# Designing a minibinder for a Sphingobacterium transcriptional repressor

The target is a transcriptional repressor from Sphingobacterium, or possibly one domain of it.

Target sequence: MYERIISAMQEKGIIISQKRIWIVEAICRAGNVCDVEEFWLSLRKRHPISWATTYNTLRVLHDYGILEKEVSGSKSIAYYVNDEAKD

Starting binder sequence: PLPVTREEVEEFIDALLNFLGRASEARVRRAAAETRRDLSQPDDAAYWAGVSWDEFERALLREYRRRQAQ

In silico complex, binder last:
């Protein structure tokens, strides 16, 4: 999954920084991003990444089709890895 | 990559205020400054280059105050 996501980012011309590598690694550990705040809280235990950077990176990955977004009736946002990026 | 749209800025403001929850206006002003610093970094700078950060702070505070009046 990690290699497929990184490859998709390279193919789409998305900047691959250390912060974005850490975020992609965290996506792979979690499987899905069911709650962006909880995802960020877990991520920041490992790396010094702000909420704004995390939120915007997830949105970028969704905008380029690497993640799919689901909005529930409570306005919660979840992100799911696109099937093409899964192993 | 395409630059950020007005709709996307508004969605970011909504998400940021939801994240901040019950925050003071001083905390919201700090969040605006933190956001400017974070999204001016190389990863995001081109996408956010069209944003006036003064206008962003004003929009953020306007929405914050609107929610306080509810």
């Amino acid at each position: 999954m990690y290699e497929r996501i990184i490859s998709a980012m390279q193919e789409k011309g998305i900047i691959i920084s250390q912060k974005r590598i850490w975020i992609v690694e965290a996506i792979c550990r979690a499987g899905n991003v069911c709650d962006v705040e909880e995802f960020w809280l877990s991520l920041r235990k490992r790396h010094p990444i702000s909420w704004a950077t995390t939120y915007n990176t997830l949105r970028v990955l969704h905008d380029y089709g690497i993640l799919e977004k689901e909005v529930s009736g409570s306005k919660s946002i979840a992100y799911y890895v696109n099937d093409e990026a899964k192993d | 990559p395409l630059p950020v749209t007005r709709e996307e800025v508004e969605e970011f403001i909504d998400a940021l205020l939801n994240f901040l929850g019950r925050a003071s206006e001083a905390r919201v002003r700090r969040a605006a400054a933190e956001t400017r610093r974070d999204l001016s970094q190389p990863d995001d700078a081109a996408y956010w280059a069209g944003v006036s950060w003064d206008e962003f702070e004003r929009a953020l505070l306007r929405e914050y105050r609107r929610r306080q009046a509810q």

The structures and binding effects described here, however plausible, are computed predictions rather than measurements.

## 1. W48F

The predicted effect of W48F on binding, judged against the starting design, is an improvement. In a binder loop, W48 lies against target N56 and hydrogen-bonds to it. Phenylalanine keeps the packing but has no ring NH to make the bond. Elsewhere, binder L39 gains contact with target A52, while binder D43 and Y47 lose their packing against target R20 and R59, respectively. The hydrogen bond appears dispensable, and the smaller ring may fit better. This variant becomes the running best.

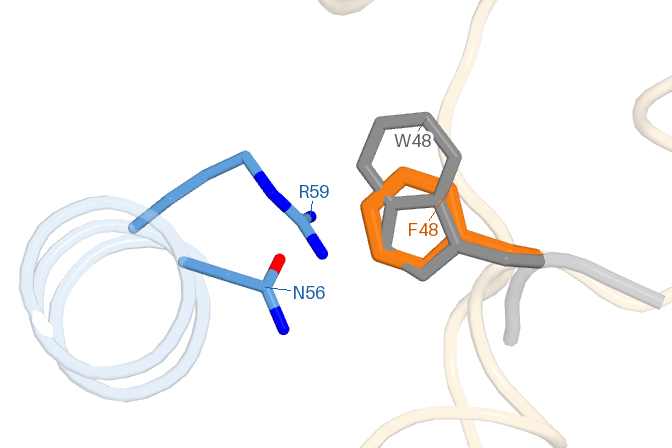
W48F is shown with the old side chain in gray, the new one in orange, and target N56 and R59 in blue. In every panel, a dashed line is a polar contact in that particular model; the text counts only contacts that most of the models share.

## 2. P3R/D44H

Versus the running best, P3R/D44H is predicted to be the stronger binder. Binder loop position 3 makes no lasting target contact as either proline or arginine. At loop position 44, aspartate forms a salt bridge with target R20 and a hydrogen bond to target N56, whereas histidine hydrogen-bonds to R20 and rests against N56.

Binder E11 also switches its salt bridge from target K69 to R59. Binder F12 gains packing with target N56, and binder D43 with target R20, while binder L39 loses target A52. The contacts make histidine a tempting explanation, but neither mutation is tested alone. Both are carried forward.

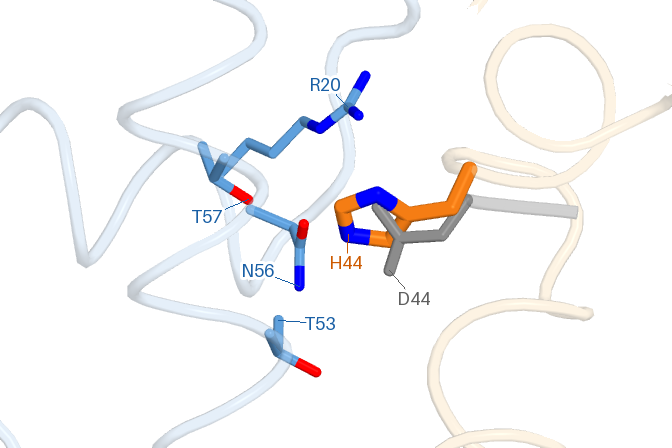
D44H is shown with target R20, T53, N56 and T57.

## 3. F19M

Under F19M, the interface is expected to become neither appreciably stronger nor weaker. In the binder's first helix, F19 meets target W40 and W51, while methionine reaches only W51. A flexible hydrophobic side chain seems an adequate substitute for the ring, suggesting that the W40 contact adds little. The running best keeps F19.

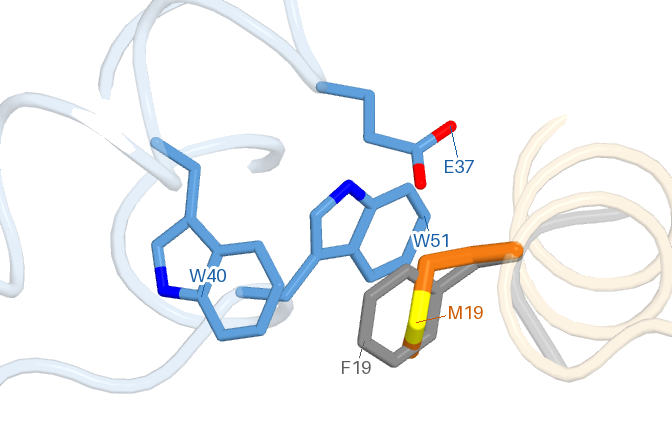
F19M is shown with target E37, W40 and W51.

## 4. E8L

For the E8L variant, we'd expect binding to be much weaker than the running best's. Binder E8, in the first helix, lies against target R59 and near the like charge of target D63. Leucine preserves the R59 contact and removes the possible repulsion, and binder Y47 gains packing with D63. These changes do not explain the large loss. One possibility is that glutamate's attraction to R59 outweighs the cost of approaching D63. E8 stays.

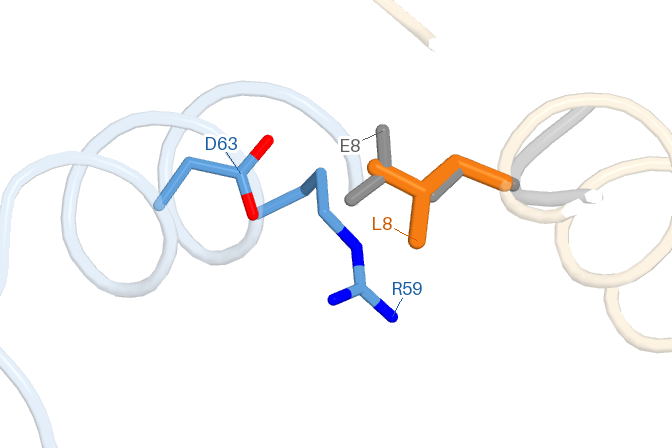
E8L is shown with target R59 and D63.

## 5. E8W/F12V

The computed effect of E8W/F12V on binding is a large reduction from the running best. Before mutation, the binder's first helix places E8 against target R59 and F12 against target W51, Y55 and N56. The variant cannot be placed reliably on the target, so its contacts are unknown. Replacing an acid with a bulky ring could be harmful, as could shrinking an aromatic residue to valine, which also suits helices less well. Neither mutation is kept.

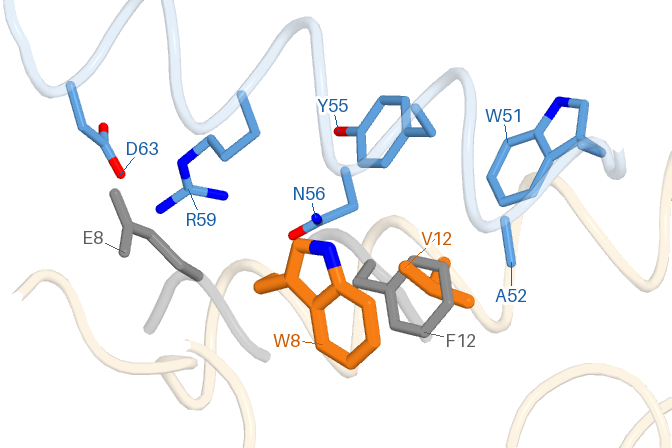
E8W/F12V is shown with target W51, A52, Y55, N56, R59 and D63.

## 6. F48Q

Compared with the running best, F48Q is predicted to be a far weaker binder. The ring of binder loop residue F48 rests on target N56, and with glutamine no dependable bound arrangement emerges. Glutamine could in principle hydrogen-bond to asparagine, but tryptophan and phenylalanine both fare better here. The loop probably needs an aromatic surface more than a polar partner for N56. F48 is retained.

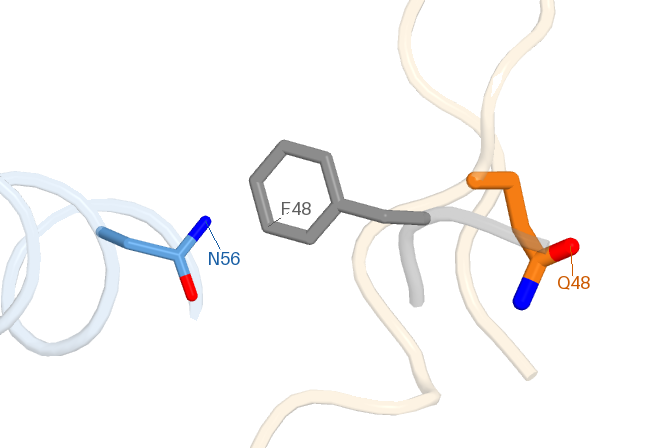
F48Q is shown with target N56.

## 7. L2P/H44D

Under L2P/H44D, the modelled interface becomes much weaker. Near the binder's N terminus, L2 contacts target D63 and Y64 and makes a backbone hydrogen bond to Y64. Proline, which restricts the backbone and lacks an amide hydrogen, keeps only the Y64 packing.

Restoring binder D44 recovers the salt bridge to target R20 and the hydrogen bond to target N56. However, binder E11 loses its bridge to target R59, and binder F12 and D43 lose packing with target N56 and I15, respectively. Either mutation could be responsible for the decline, and both are discarded.

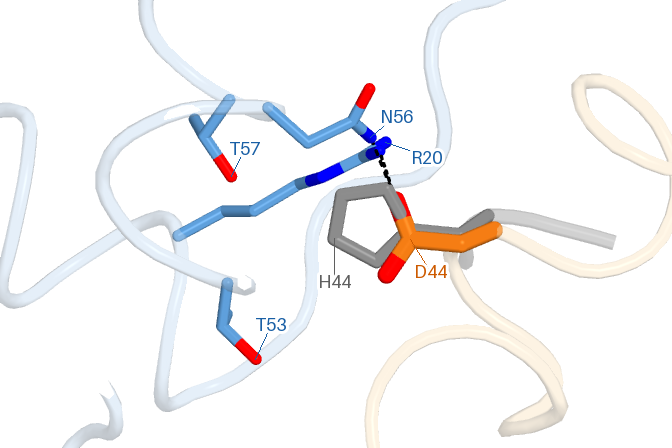
H44D is shown with target R20, T53, N56 and T57.

## 8. T35V

For T35V, we'd expect stronger binding than the running best's. Position 35, in the binder's second helix, only grazes target A52 as either residue, so the contacts do not account for the gain. Valine has nearly the shape of threonine, with a methyl in place of the hydroxyl, and may better suit a partly buried position. This variant becomes the running best.

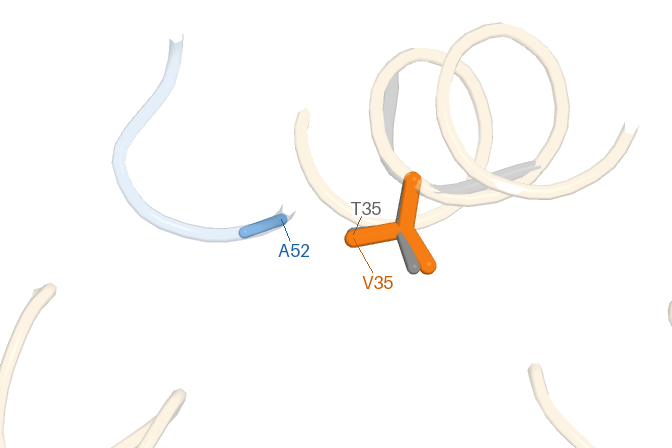
T35V is shown with target A52.

## 9. A15L/H44L

Judged against the running best, the predicted effect of A15L/H44L is a large reduction in binding. A15, in the binder's first helix, nestles against target W51 and Y55. In the current running best, binder loop residue H44 only brushes target R20, T53, N56 and T57. The variant has no reliably modelled position on the target. Leucine might crowd the aromatic rings at binder position 15 or suit the polar surroundings of position 44 poorly, but these effects cannot be separated. Neither mutation is adopted.

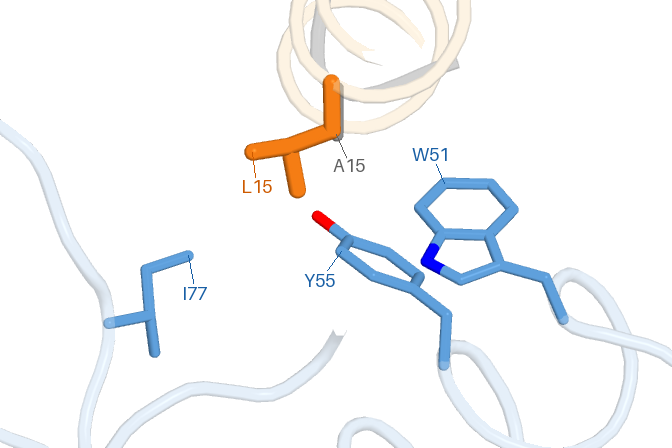
A15L is shown with target W51, Y55 and I77, with the variant superimposed on the earlier design's pose.

## 10. E11R

Versus the running best, E11R is expected to be the weaker binder. E11, in the binder's first helix, forms a salt bridge with target R59. Arginine gives up that pairing and brings a positive charge near target K69. Binder Y47 gains packing against target D63, apparently too little to offset a charge reversal beside these basic residues. E11 stays.

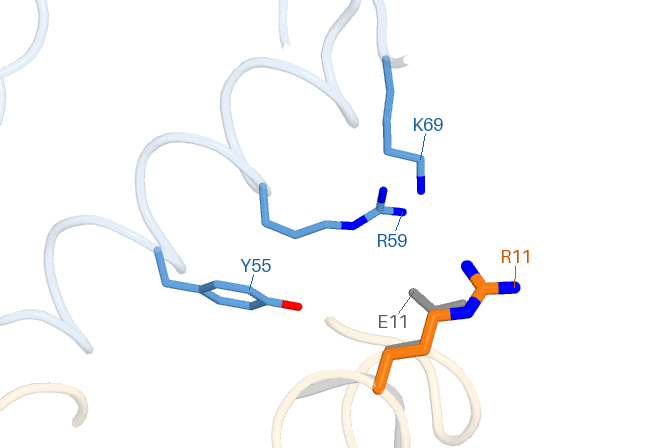
E11R is shown with target Y55, R59 and K69.

## 11. F12L

With F12L, the interface is predicted to weaken. In the running best, binder F12 extends from the first helix to target W51, A52 and Y55. Leucine keeps the aromatic neighbors but loses A52. Binder H44 gains a hydrogen bond to target N56, and binder Y47 gains packing with the same residue. Since these additions do not compensate, the broad phenyl ring probably fills this site better than a branched chain. F12 is retained.

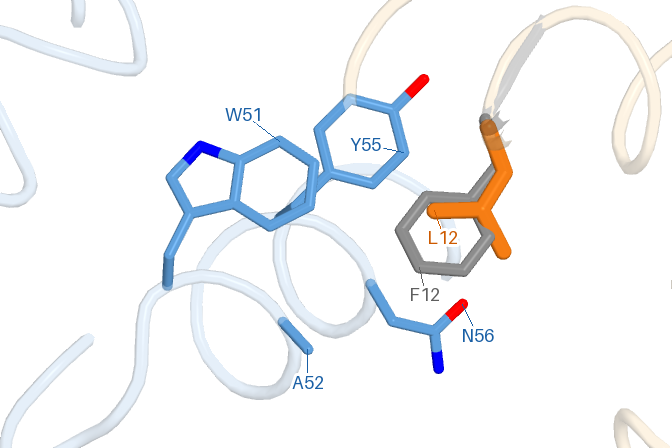
F12L is shown with target W51, A52, Y55 and N56.

## 12. L39K

For the L39K variant, we'd expect binding to fall far below the running best's. L39, in the binder's second helix, sits against target N56. The lysine variant yields no trustworthy complex from which to read new contacts. A plausible cause is that lysine puts a charge where the interface, or the binder's own fold, needs nonpolar packing. L39 stays.

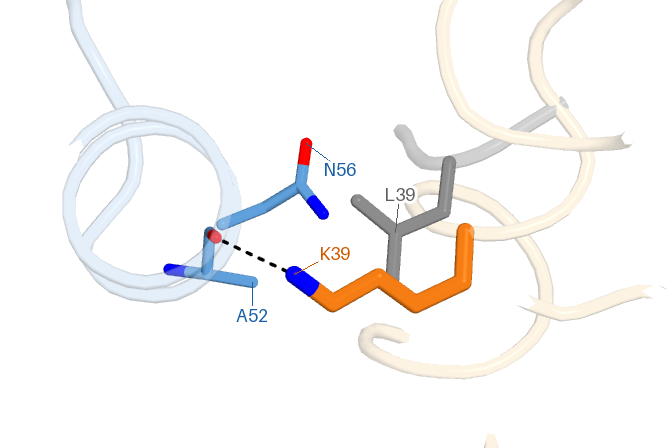
L39K is shown with target A52 and N56.

## 13. E11V

The predicted effect of E11V on binding, relative to the running best, is a reduction. The salt bridge from the binder's first helix to target R59 disappears, and valine makes only glancing contact with target Y55. Unlike arginine, valine introduces no charge repulsion, so the two mutations together suggest that the acid itself is useful. E11 is again retained.

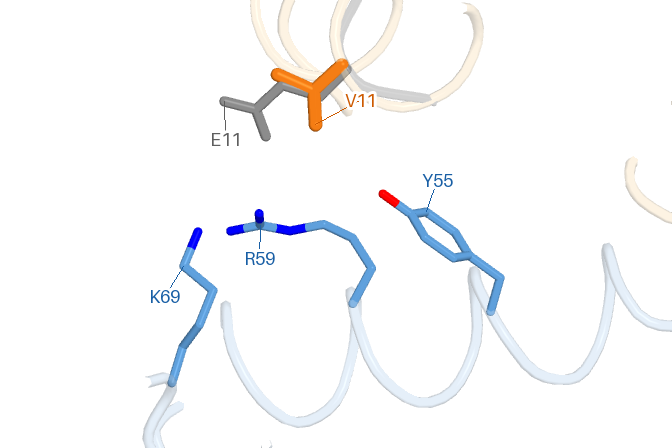
E11V is shown with target Y55, R59 and K69.

## 14. H44N/Y47K

Against the running best, H44N/Y47K is computed to be a much weaker binder. In the binder loop, N44 replaces histidine's light contacts with a hydrogen bond to target N56. Binder Y47 lies across target R59 and V60 and hydrogen-bonds to target D63, and lysine exchanges all of this for a salt bridge to D63.

Binder L39 gains contact with target A52, but binder L2 loses its packing and backbone hydrogen bond to target Y64. Binder E8 also loses the salt bridge it makes to target R59 in the running best. The new polar pairings seem a poor trade, although neither mutation can be blamed alone. Both are dropped.

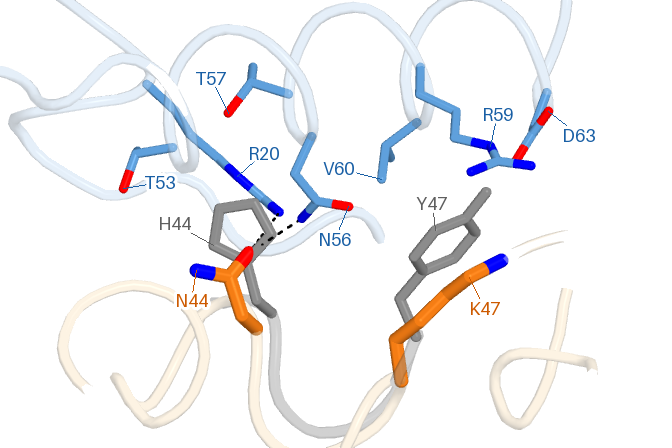
H44N/Y47K is shown with target R20, T53, N56, T57, R59, V60 and D63.

## 15. D38T

Under D38T, the interface is expected to become far weaker. D38, in the binder's second helix, hydrogen-bonds to target S50, whereas threonine leans against target T53. Binder D43 also loses its packing and salt bridge with target R20. The aspartate at position 38 may therefore help to position the following loop as well as engage S50. D38 is kept.

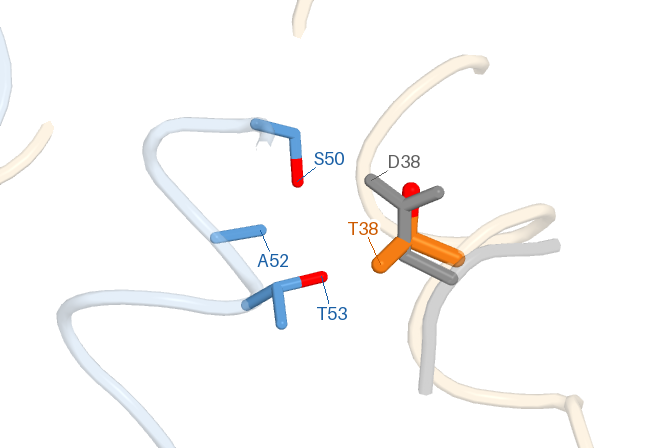
D38T is shown with target S50, A52 and T53.

## 16. L2T

For L2T, we'd expect much weaker binding than the running best's. Binder L2, in the N-terminal loop, covers target D63 and Y64 and makes a backbone hydrogen bond to Y64. Threonine scarcely reaches Y64. The longer, nonpolar leucine probably holds this end of the chain where its backbone can form the bond. L2 stays.

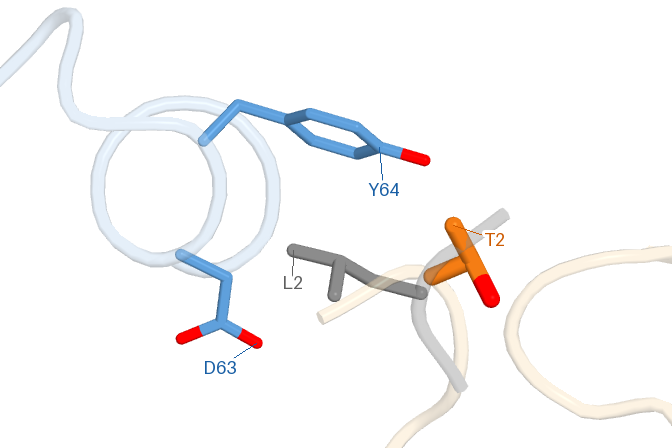
L2T is shown with target D63 and Y64.

## The final design and what the target favors

The best design overall is variant 8, which carries P3R/T35V/D44H/W48F and is predicted to bind far better than the starting design, with a confidently modelled interface.

Final binder sequence: PLRVTREEVEEFIDALLNFLGRASEARVRRAAAEVRRDLSQPDHAAYFAGVSWDEFERALLREYRRRQAQ

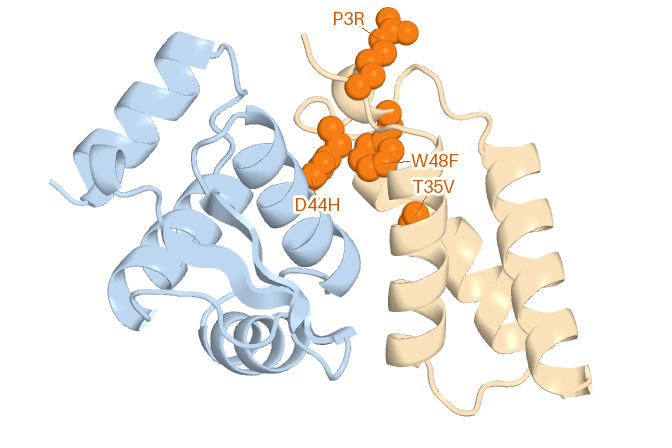
The whole final complex is shown with the target in pale blue, the binder in pale orange, and side chains that differ from the start as orange spheres.

Along the binder's first helix, the predictions favor a hydrophobic face of F12, A15, L16 and F19 over the target's aromatic patch around W51. Binder position 12 prefers phenylalanine to leucine, position 19 accepts methionine, and position 15 may need to stay small. They also favor glutamates at binder positions 8 and 11, facing target R59, and leucine at binder position 2, against target Y64.

In the binder's second helix and following loop, they favor valine at 35, aspartate at 38 to engage target S50, and leucine at 39 with phenylalanine at 48 against target N56. Binder D43 pairs with target S17 and R20, though it is never mutated. Binder Y47 spans target R59, V60 and D63, but its support, like that for binder R3 and H44, comes only from paired mutations.

The predictions argue against removing the binder's acids at 8, 11 or 38, and against placing polar or charged side chains at 2, 39 or 48. A new hydrogen bond or salt bridge should always be weighed against the packing and neighboring interactions that it displaces.